# Tuning a nanobody against a Bacillaceae HPr protein

The target, an HPr domain-containing protein from Bacillaceae: MVLKTIQLNRKSGLDSRAINQLVQVTSQFESDIYLTYNGHKVNCKSIMGVLSLAIPNNAEISLEASGSDDREALKQLIETIETLN

The starting nanobody: QVQLVESGGGLVQAGGSLRLSCAASGSISGIRVMGWYRQAPGKERELVAAIILATGAGYYADSVKGRFTISRDNAKNTVYLQMNSLKPEDTAVYYCAAADIYRNKLYWGQGTQVTVSS

This is the structural model for those sequences.
């Protein structure tokens, strides 16, 4: 299991386009992947789950991956998020 | 418990339109997003469209963008999917879904068949 906390920047939060890209990346991995914001934890492979968090700009979020490919999954997720900001 | 009641499916010729409705009832205070999935025979269920109930902001799969519009009527706890320019590839069972932020789970409707003939 690996965990990372990420500070999103001011330009945009996770809009629906960004969330779609994030979920498509997570769906490529076998690991269980969760996103936590403001005390709520959702399956990061679920577009509707992530949308329901209503993550604003400048939010602090946590990503958690657990499984055989968890380190690579988290690396790809962080890279994806950095390119979307 | 959350109950989702779907309506509006049917048979339509390619190029035609259908409007799906989904009414939510029960313990819905945690429902922040509603939307539609579809499943064609032999394929995995895929998210088609979703709407954030508080803002009306919508998500659309690339395959339906520009043709489908999701909307909501918060007074009736109902979401609608307007499906225009329908293609045979849109043929599937369409399921209403609702995301409960407190339970980290989706609630599902029973599904309504949409069939698009060429």
């Amino acid at each position: 299991m690996v965990l990372k906390t990420i500070q999103l920047n001011r330009k945009s939060g996770l809009d629906s386009r960004a969330i779609n890209q994030l979920v498509q990346v997570t769906s490529q991995f076998e690991s269980d992947i969760y996103l936590t914001y403001n005390g709520h934890k959702v399956n990061c492979k679920s577009i509707m789950g992530v949308l329901s968090l209503a993550i604003p700009n400048n939010a602090e979020i946590s990503l958690e991956a657990s499984g055989s490919d968890d380190r690579e999954a988290l690396k790809q997720l962080i890279e994806t998020i950095e390119t979307l900001n | 418990q959350v109950q989702l009641v779907e309506s509006g499916g049917g048979l339509v010729q390619a190029g035609g339109s259908l409007r799906l409705s989904c009414a939510a009832s029960g313990s819905i205070s945690g429902i922040r997003v509603m939307g539609w999935y579809r499943q064609a025979p032999g394929k995995e269920r895929e998210l088609v469209a979703a709407i954030i109930l508080a803002t009306g902001a919508g998500y659309y799969a690339d395959s339906v963008k520009g043709r489908f519009t999701i909307s909501r009527d918060n007074a009736k706890n109902t979401v609608y999917l307007q499906m225009n320019s329908l293609k045979p590839e849109d043929t599937a069972v369409y399921y209403c879904a609702a995301a409960d932020i407190y339970r980290n789970k989706l609630y599902w409707g029973q599904g309504t068949q949409v069939t698009v003939s060429s």

The site combined helices and strands. On the target's helices, Ile47, Met48, Leu51, Ser52 and Leu53 formed a mostly nonpolar patch, with Ser16 and Asn20 nearby. Strand residues His40 to Asn43 lay against the nanobody's CDR3 loop. Numbering is sequential along each chain and follows no antibody scheme.

Every structure and binding outcome here was computed, and nothing was measured. Each design was made from, and compared with, the best one so far, called the parent.

## Met34→Tyr/Gly35→Leu/Ala50→Leu

Met34→Tyr/Gly35→Leu/Ala50→Leu was predicted to bind far worse. In the parent, these CDR1 and CDR2 residues only grazed the target's Met48, with Ala50 also brushing its Leu51. The larger side chains may have crowded Met48, but the design had no reliable pose to inspect.

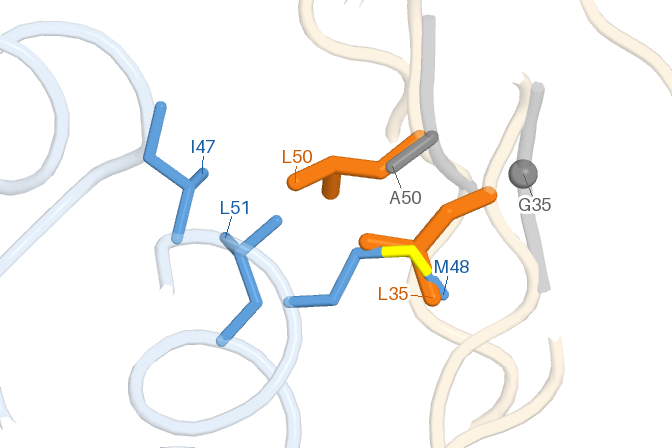
Ala50→Leu and Gly35→Leu overlaid on the parent's pose near target Ile47, Met48 and Leu51, with old side chains gray, new ones orange and target residues blue. Each close-up shows one of several predicted models, with close polar atoms joined by dashes; only those that persist from model to model count as bonds in the text.

## Gly35→Ser/Gly58→Leu/Asn104→Leu

The calculation strongly disfavored Gly35→Ser/Gly58→Leu/Asn104→Leu and could not place it with confidence. In CDR3, Asn104 had rested on the target's Val42 and hydrogen-bonded to the backbone of its Asn43, a bond that leucine's side chain cannot make. Replacing the glycines also added bulk beside target Met48 and Ser16.

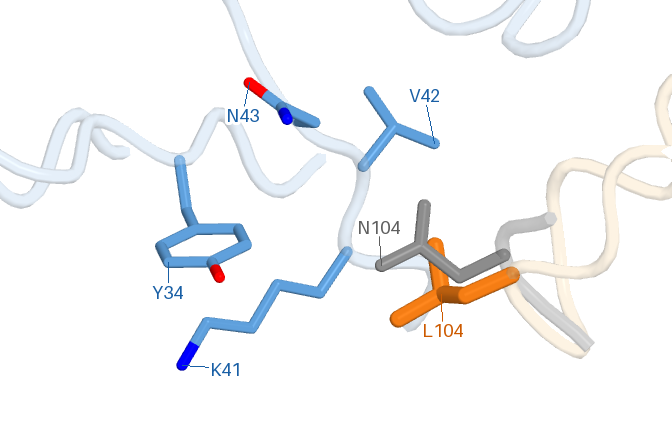
Asn104→Leu overlaid on the parent's pose, with target Tyr34, Lys41, Val42 and Asn43.

## Tyr59→Asp/Asn104→Ser

Tyr59→Asp/Asn104→Ser underperformed in silico. Tyr59, in CDR2, had covered the target's Ser16, Asn20 and Ile47, and a short, charged aspartate is a poor substitute for that ring. Serine may also have been too short to reach the target's Asn43. With no dependable pose, both explanations remained guesses.

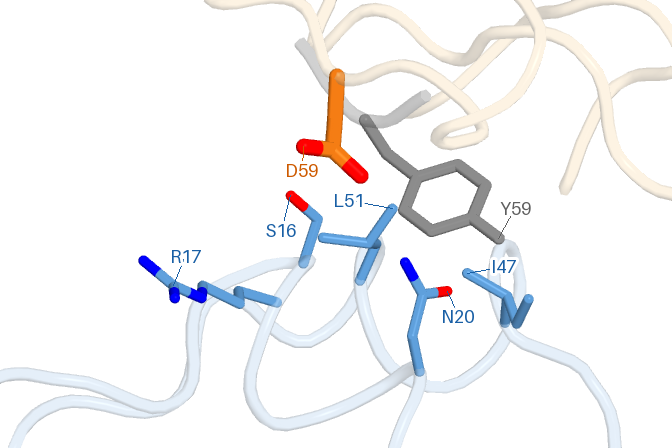
Tyr59→Asp with target Ser16, Arg17, Asn20, Ile47 and Leu51.

## Ala50→Trp/Ile101→Thr/Leu106→Val

Predicted binding was much worse for Ala50→Trp/Ile101→Thr/Leu106→Val, and no convincing complex emerged. Tryptophan put a large ring where alanine had sat beside the target's Met48. The CDR3 mutations trimmed nonpolar side chains that had been in use: Ile101 against target His40 and Leu53, and Leu106 against Met48.

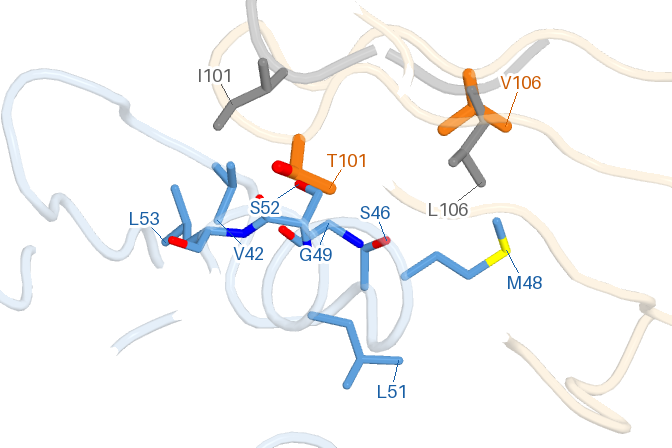
Ile101→Thr and Leu106→Val overlaid on the parent's pose, with target Val42, Met48, Ser52 and Leu53.

## Ala99→His/Ile101→Val

Ala99→His/Ile101→Val outperformed the parent in silico and replaced it. Ala99, in CDR3, had touched only the target's Met48. Histidine kept that contact, extended over Gly49 and Ser52, and hydrogen-bonded to Ser52. A ring with polar nitrogens plausibly suited this spot, where a hydroxyl interrupts a greasy surface.

Val101 stayed on the target's His40 and traded its Leu53 for Ser52. Elsewhere in the nanobody, Arg32 gained a hydrogen bond to the Ser52 backbone, and Asn104 picked up target Lys41. Since the mutations arrived together, neither could claim the gain alone.

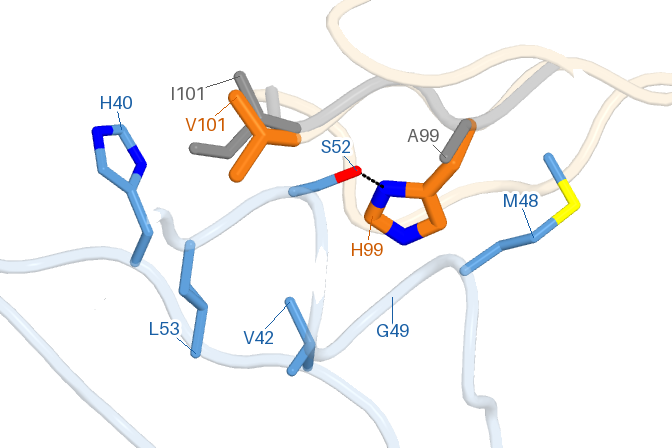
Ala99→His and Ile101→Val with target His40, Met48, Gly49, Ser52 and Leu53.

## Asn104→Asp

Asn104→Asp was predicted to bind better and was carried forward. In the parent, the asparagine lay against the target's Lys41 and Val42, hydrogen-bonded to the Lys41 backbone. Aspartate kept Val42 and bonded to the Asn43 backbone instead. The gain belonged to this lone mutation, perhaps because a carboxylate of nearly the same size is a strong acceptor for a backbone NH.

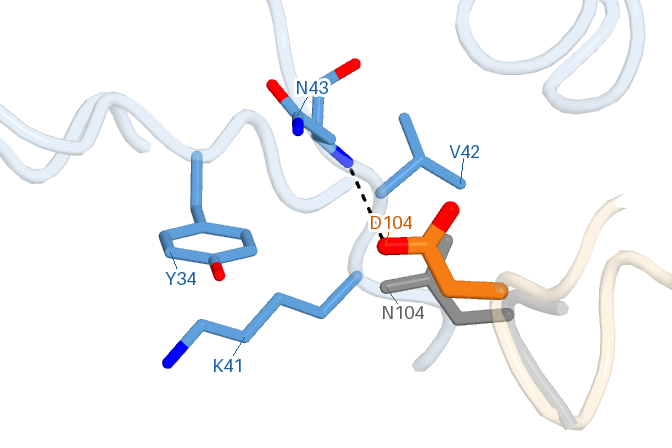
Asn104→Asp with target Tyr34, Lys41, Val42 and Asn43.

## Tyr59→Phe/His99→Leu/Tyr102→Leu

Tyr59→Phe/His99→Leu/Tyr102→Leu fell far behind the parent in silico. Phe59 actually broadened its contacts, adding target Asn20 and Leu51 to Ser16 and Ile47. In CDR3, however, Leu99 kept only Met48 and lost the bond to Ser52, while Leu102 left the target's His40. The nanobody's Arg32, Ala97 and Val101 also lost packing, suggesting that the damage centered on CDR3.

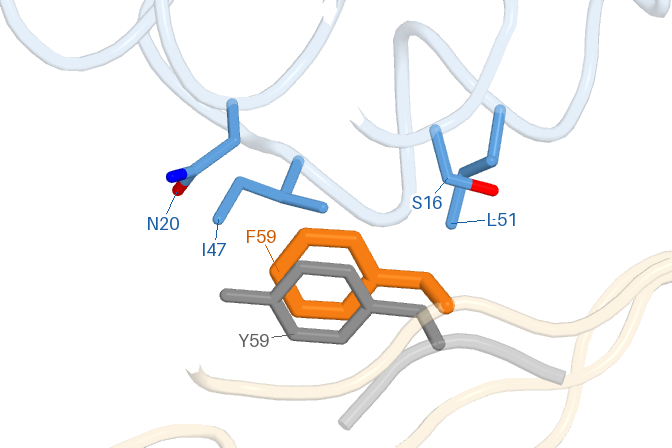
Tyr59→Phe with target Ser16, Asn20, Ile47 and Leu51.

## Tyr102→Glu/Asp104→Glu

Tyr102→Glu/Asp104→Glu was heavily disfavored by the calculation. Glu102 only brushed the target's His40, where the tyrosine ring had packed. Glu104 still touched Val42 but lost the hydrogen bond to the Asn43 backbone. Its charge matched aspartate's, so the extra methylene probably misplaced the carboxylate.

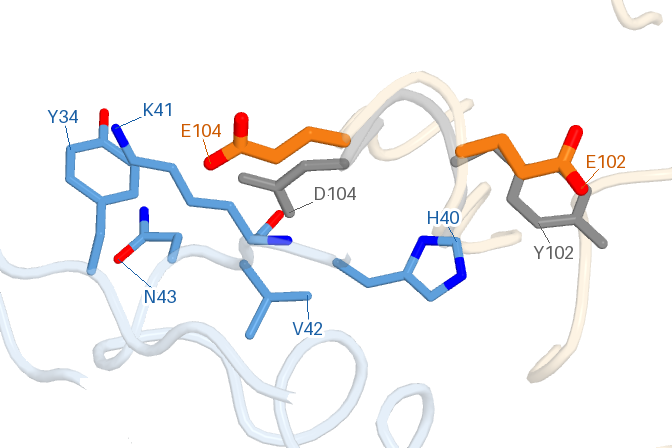
Asp104→Glu and Tyr102→Glu with target Tyr34, His40, Lys41, Val42 and Asn43.

## His99→Ala/Val101→Ile/Lys105→Arg

His99→Ala/Val101→Ile/Lys105→Arg, which restored two starting residues, was predicted to bind far worse. Ala99 reached only the target's Met48, and both position 99 and the nanobody's Arg32 lost their hydrogen bonds to Ser52. Asp104 shifted from target Val42 and Asn43 to Tyr34. A new bond from the Ile101 backbone to target His40 apparently did not compensate. Neither residue at 105 made lasting contact.

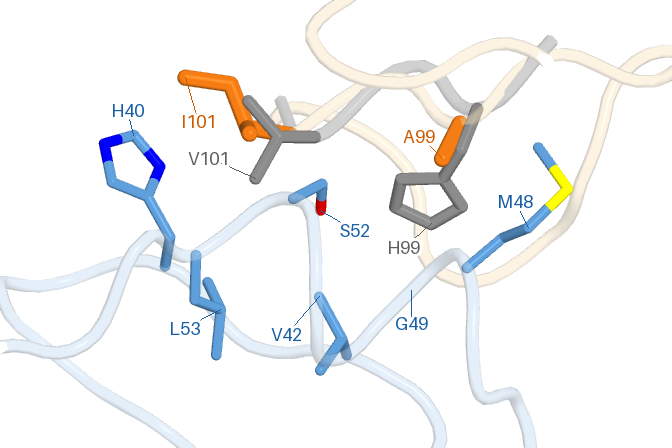
His99→Ala and Val101→Ile with target His40, Met48, Gly49 and Ser52.

## Gly58→Ala/His99→Phe/Val101→Ile

In silico, Gly58→Ala/His99→Phe/Val101→Ile underperformed by a wide margin. Phe99 covered everything histidine had, plus the target's Val42, while Ile101 added target Leu53 and Ala58 grazed Ser16. But phenylalanine could not hydrogen-bond to Ser52, and the nanobody's Arg32 lost its bond there too. Ala97 and Asp104 lost packing as well. Extra nonpolar surface seemed a poor trade for those interactions.

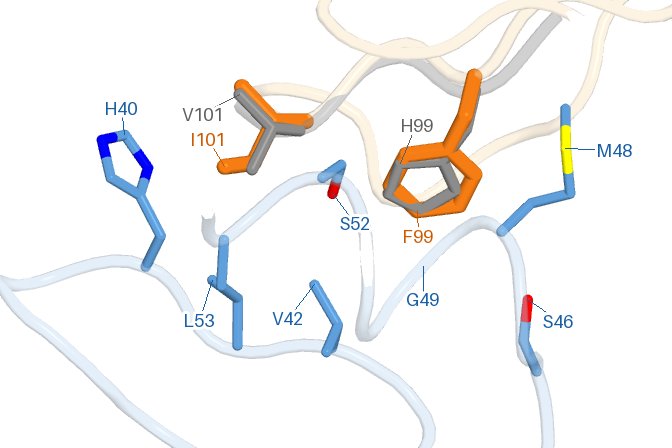
His99→Phe and Val101→Ile with target His40, Val42, Met48, Ser52 and Leu53.

## Ile52→Val/Gly58→Arg/Tyr59→Phe

The calculation favored Ile52→Val/Gly58→Arg/Tyr59→Phe, and this CDR2 combination became the parent. Val52 settled against the target's Leu51, which isoleucine had only skimmed. Position 58, previously without a stable contact, hydrogen-bonded to target Ser16 through its backbone, so the contacts showed no clear role for the arginine's charge.

Phe59 held Ser16 and Ile47 and added Asn20, suggesting that the ring mattered more than tyrosine's hydroxyl. No design tested these mutations singly.

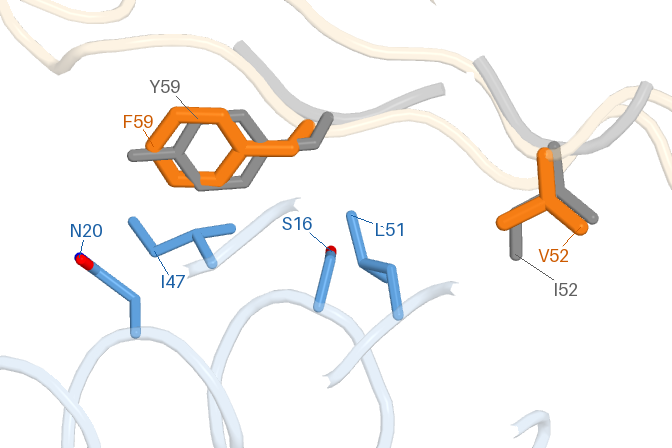
Tyr59→Phe and Ile52→Val with target Ser16, Asn20, Ile47 and Leu51.

## Val33→Phe/Ala97→Val/His99→Tyr

Val33→Phe/Ala97→Val/His99→Tyr was expected to bind much worse, and its pose was uncertain. Val33, in CDR1, had fitted against the target's Met48, Leu51 and Ser52, and Ala97 and His99 also bordered Met48. Enlarging all three may have overfilled the space around that methionine.

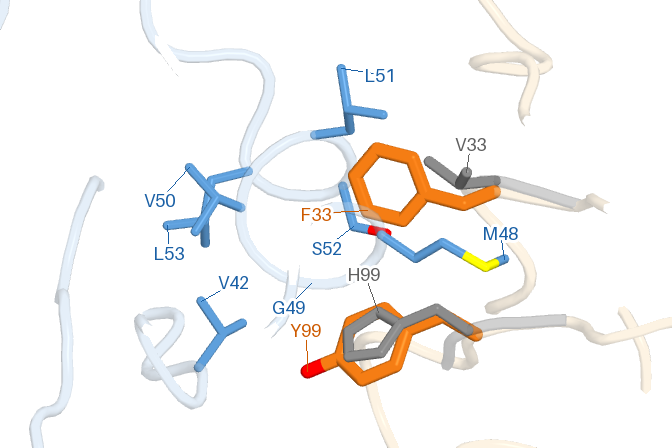
His99→Tyr and Val33→Phe overlaid on the parent's pose, with target Met48, Gly49, Leu51 and Ser52.

## Leu53→Val/His99→Tyr/Val101→Ile

Leu53→Val/His99→Tyr/Val101→Ile performed far worse in silico. The nanobody's position 53 had no persistent contact before or after, and Ile101 touched the same residues as valine. Tyr99 lay on target Met48, Gly49 and Ser52 but made no hydrogen bond, perhaps because its hydroxyl sat too far out. The nanobody's Arg32 lost its bond to Ser52, and Asp104 let go of target Val42 and Asn43.

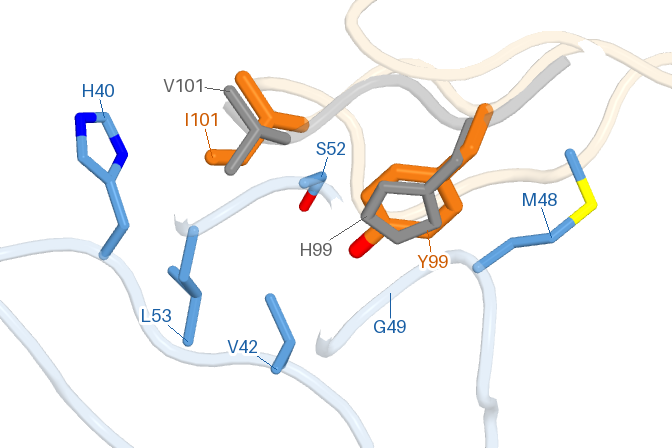
His99→Tyr and Val101→Ile with target His40, Val42, Met48, Gly49 and Ser52.

## Val52→Leu/Phe59→Ala/Leu106→Lys

With Val52→Leu/Phe59→Ala/Leu106→Lys, predicted binding dropped sharply and no trustworthy pose remained. Alanine removed the ring that had covered target Ser16, Asn20 and Ile47. Lysine brought a charge to a position beside the nonpolar Met48, and leucine changed the shape facing Leu51. Any of these could have contributed.

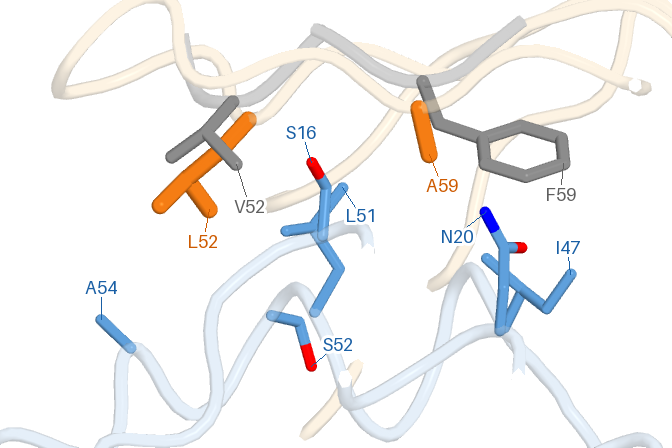
Phe59→Ala and Val52→Leu with target Ser16, Asn20, Ile47 and Leu51.

## His99→Thr/Val101→Thr/Tyr102→Gly

His99→Thr/Val101→Thr/Tyr102→Gly was strongly disfavored by the calculation. Thr99 touched only the target's Met48, its hydroxyl apparently unable to reach Ser52. Thr101 kept target His40 but lost Ser52, and Gly102 made only glancing contacts where tyrosine had rested on His40. Polarity without reach seemed insufficient at position 99.

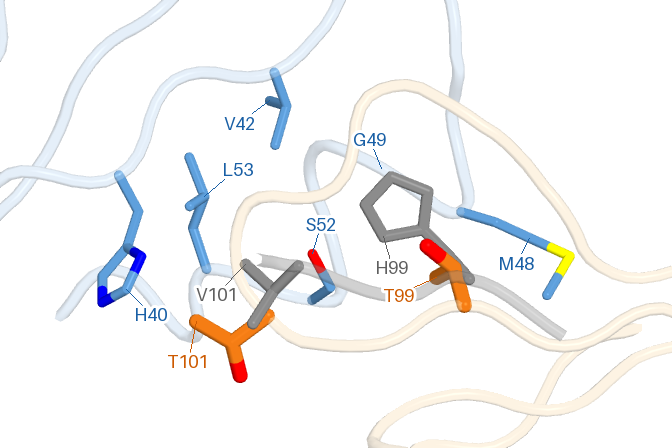
His99→Thr and Val101→Thr with target His40, Met48, Gly49 and Ser52.

## Val33→Ile/Phe59→Leu/Asp104→Gln

For Val33→Ile/Phe59→Leu/Asp104→Gln, the prediction was much poorer binding, with no well-defined complex. These modest substitutions altered three parts of the interface at once: more bulk beside target Met48, no ring over Ile47, and a longer, neutral side chain facing Asn43. Their effects could not be separated.

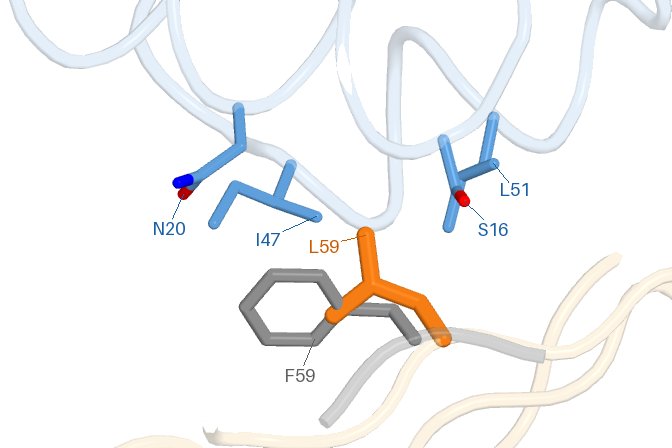
Phe59→Leu with target Ser16, Asn20, Ile47 and Leu51.

## Val33→Ile/Phe59→His/Ala97→Leu

Val33→Ile/Phe59→His/Ala97→Leu greatly underperformed in silico and could not be positioned reliably. Histidine kept a ring at 59, but a more polar one, probably less suited to the target's Ile47. Ile33 and Leu97 both added volume around its Met48, again raising the possibility of crowding.

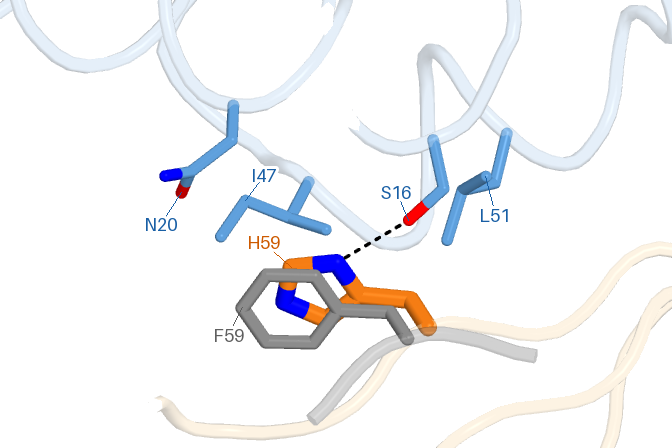
Phe59→His with target Ser16, Asn20, Ile47 and Leu51.

## Arg32→Asn/Gly35→Glu/Tyr102→Leu

Arg32→Asn/Gly35→Glu/Tyr102→Leu was predicted to bind far worse, with no credible pose. Asparagine likely lacked the reach that let Arg32 bond to the target's Ser52 backbone. Glutamate introduced bulk and charge next to Met48, and leucine replaced the ring that had lain on His40.

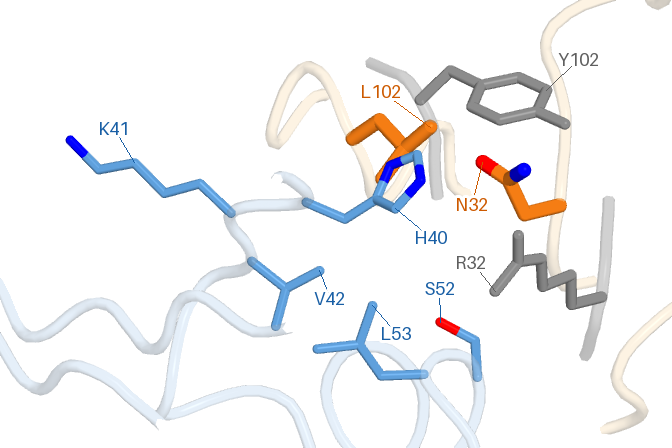
Tyr102→Leu and Arg32→Asn with target His40, Lys41, Val42, Ser52 and Leu53.

## The best design

The best sequence overall: QVQLVESGGGLVQAGGSLRLSCAASGSISGIRVMGWYRQAPGKERELVAAIVLATGARFYADSVKGRFTISRDNAKNTVYLQMNSLKPEDTAVYYCAAHDVYRDKLYWGQGTQVTVSS

It carried Ile52→Val/Gly58→Arg/Tyr59→Phe/Ala99→His/Ile101→Val/Asn104→Asp. It was predicted to bind far better than the starting nanobody, and its interface was modelled with confidence.

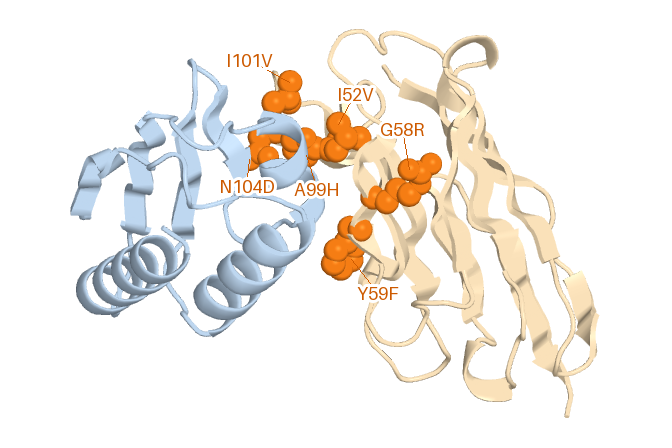
The final complex, with the target pale blue, the nanobody pale orange and side chains that differ from the start shown as orange spheres.

## What this target wants from a binder

The predictions favored a close-fitting, largely nonpolar pocket for the target's Met48, lined by the nanobody's Val33, Ala97 and Leu106 and its framework Tyr37 and Leu47. Every design that enlarged position 33, 35, 50 or 97 did much worse, although always alongside other mutations.

At the target's Ser52, they favored hydrogen bonds from the nanobody's His99 and Arg32. Alanine, leucine, phenylalanine, tyrosine and threonine at 99 all appeared in disfavored designs, and none reproduced histidine's bond.

Along the target's strand, the calculation preferred Val101 and an aromatic Tyr102 against His40, with a short carboxylate at 104 bonding to the Asn43 backbone. Asp104 was the only mutation whose predicted benefit was isolated. In CDR2, the favored combination was a compact Val52 on target Leu51, Arg58 with its backbone bonded to Ser16, and a nonpolar ring at 59 over Ser16, Asn20 and Ile47.

The predictions argued against bulk or charge around the target's Met48, against stripping the rings from nanobody positions 59 and 102, against lengthening 104, and against giving up the Ser52 hydrogen bonds for more packing.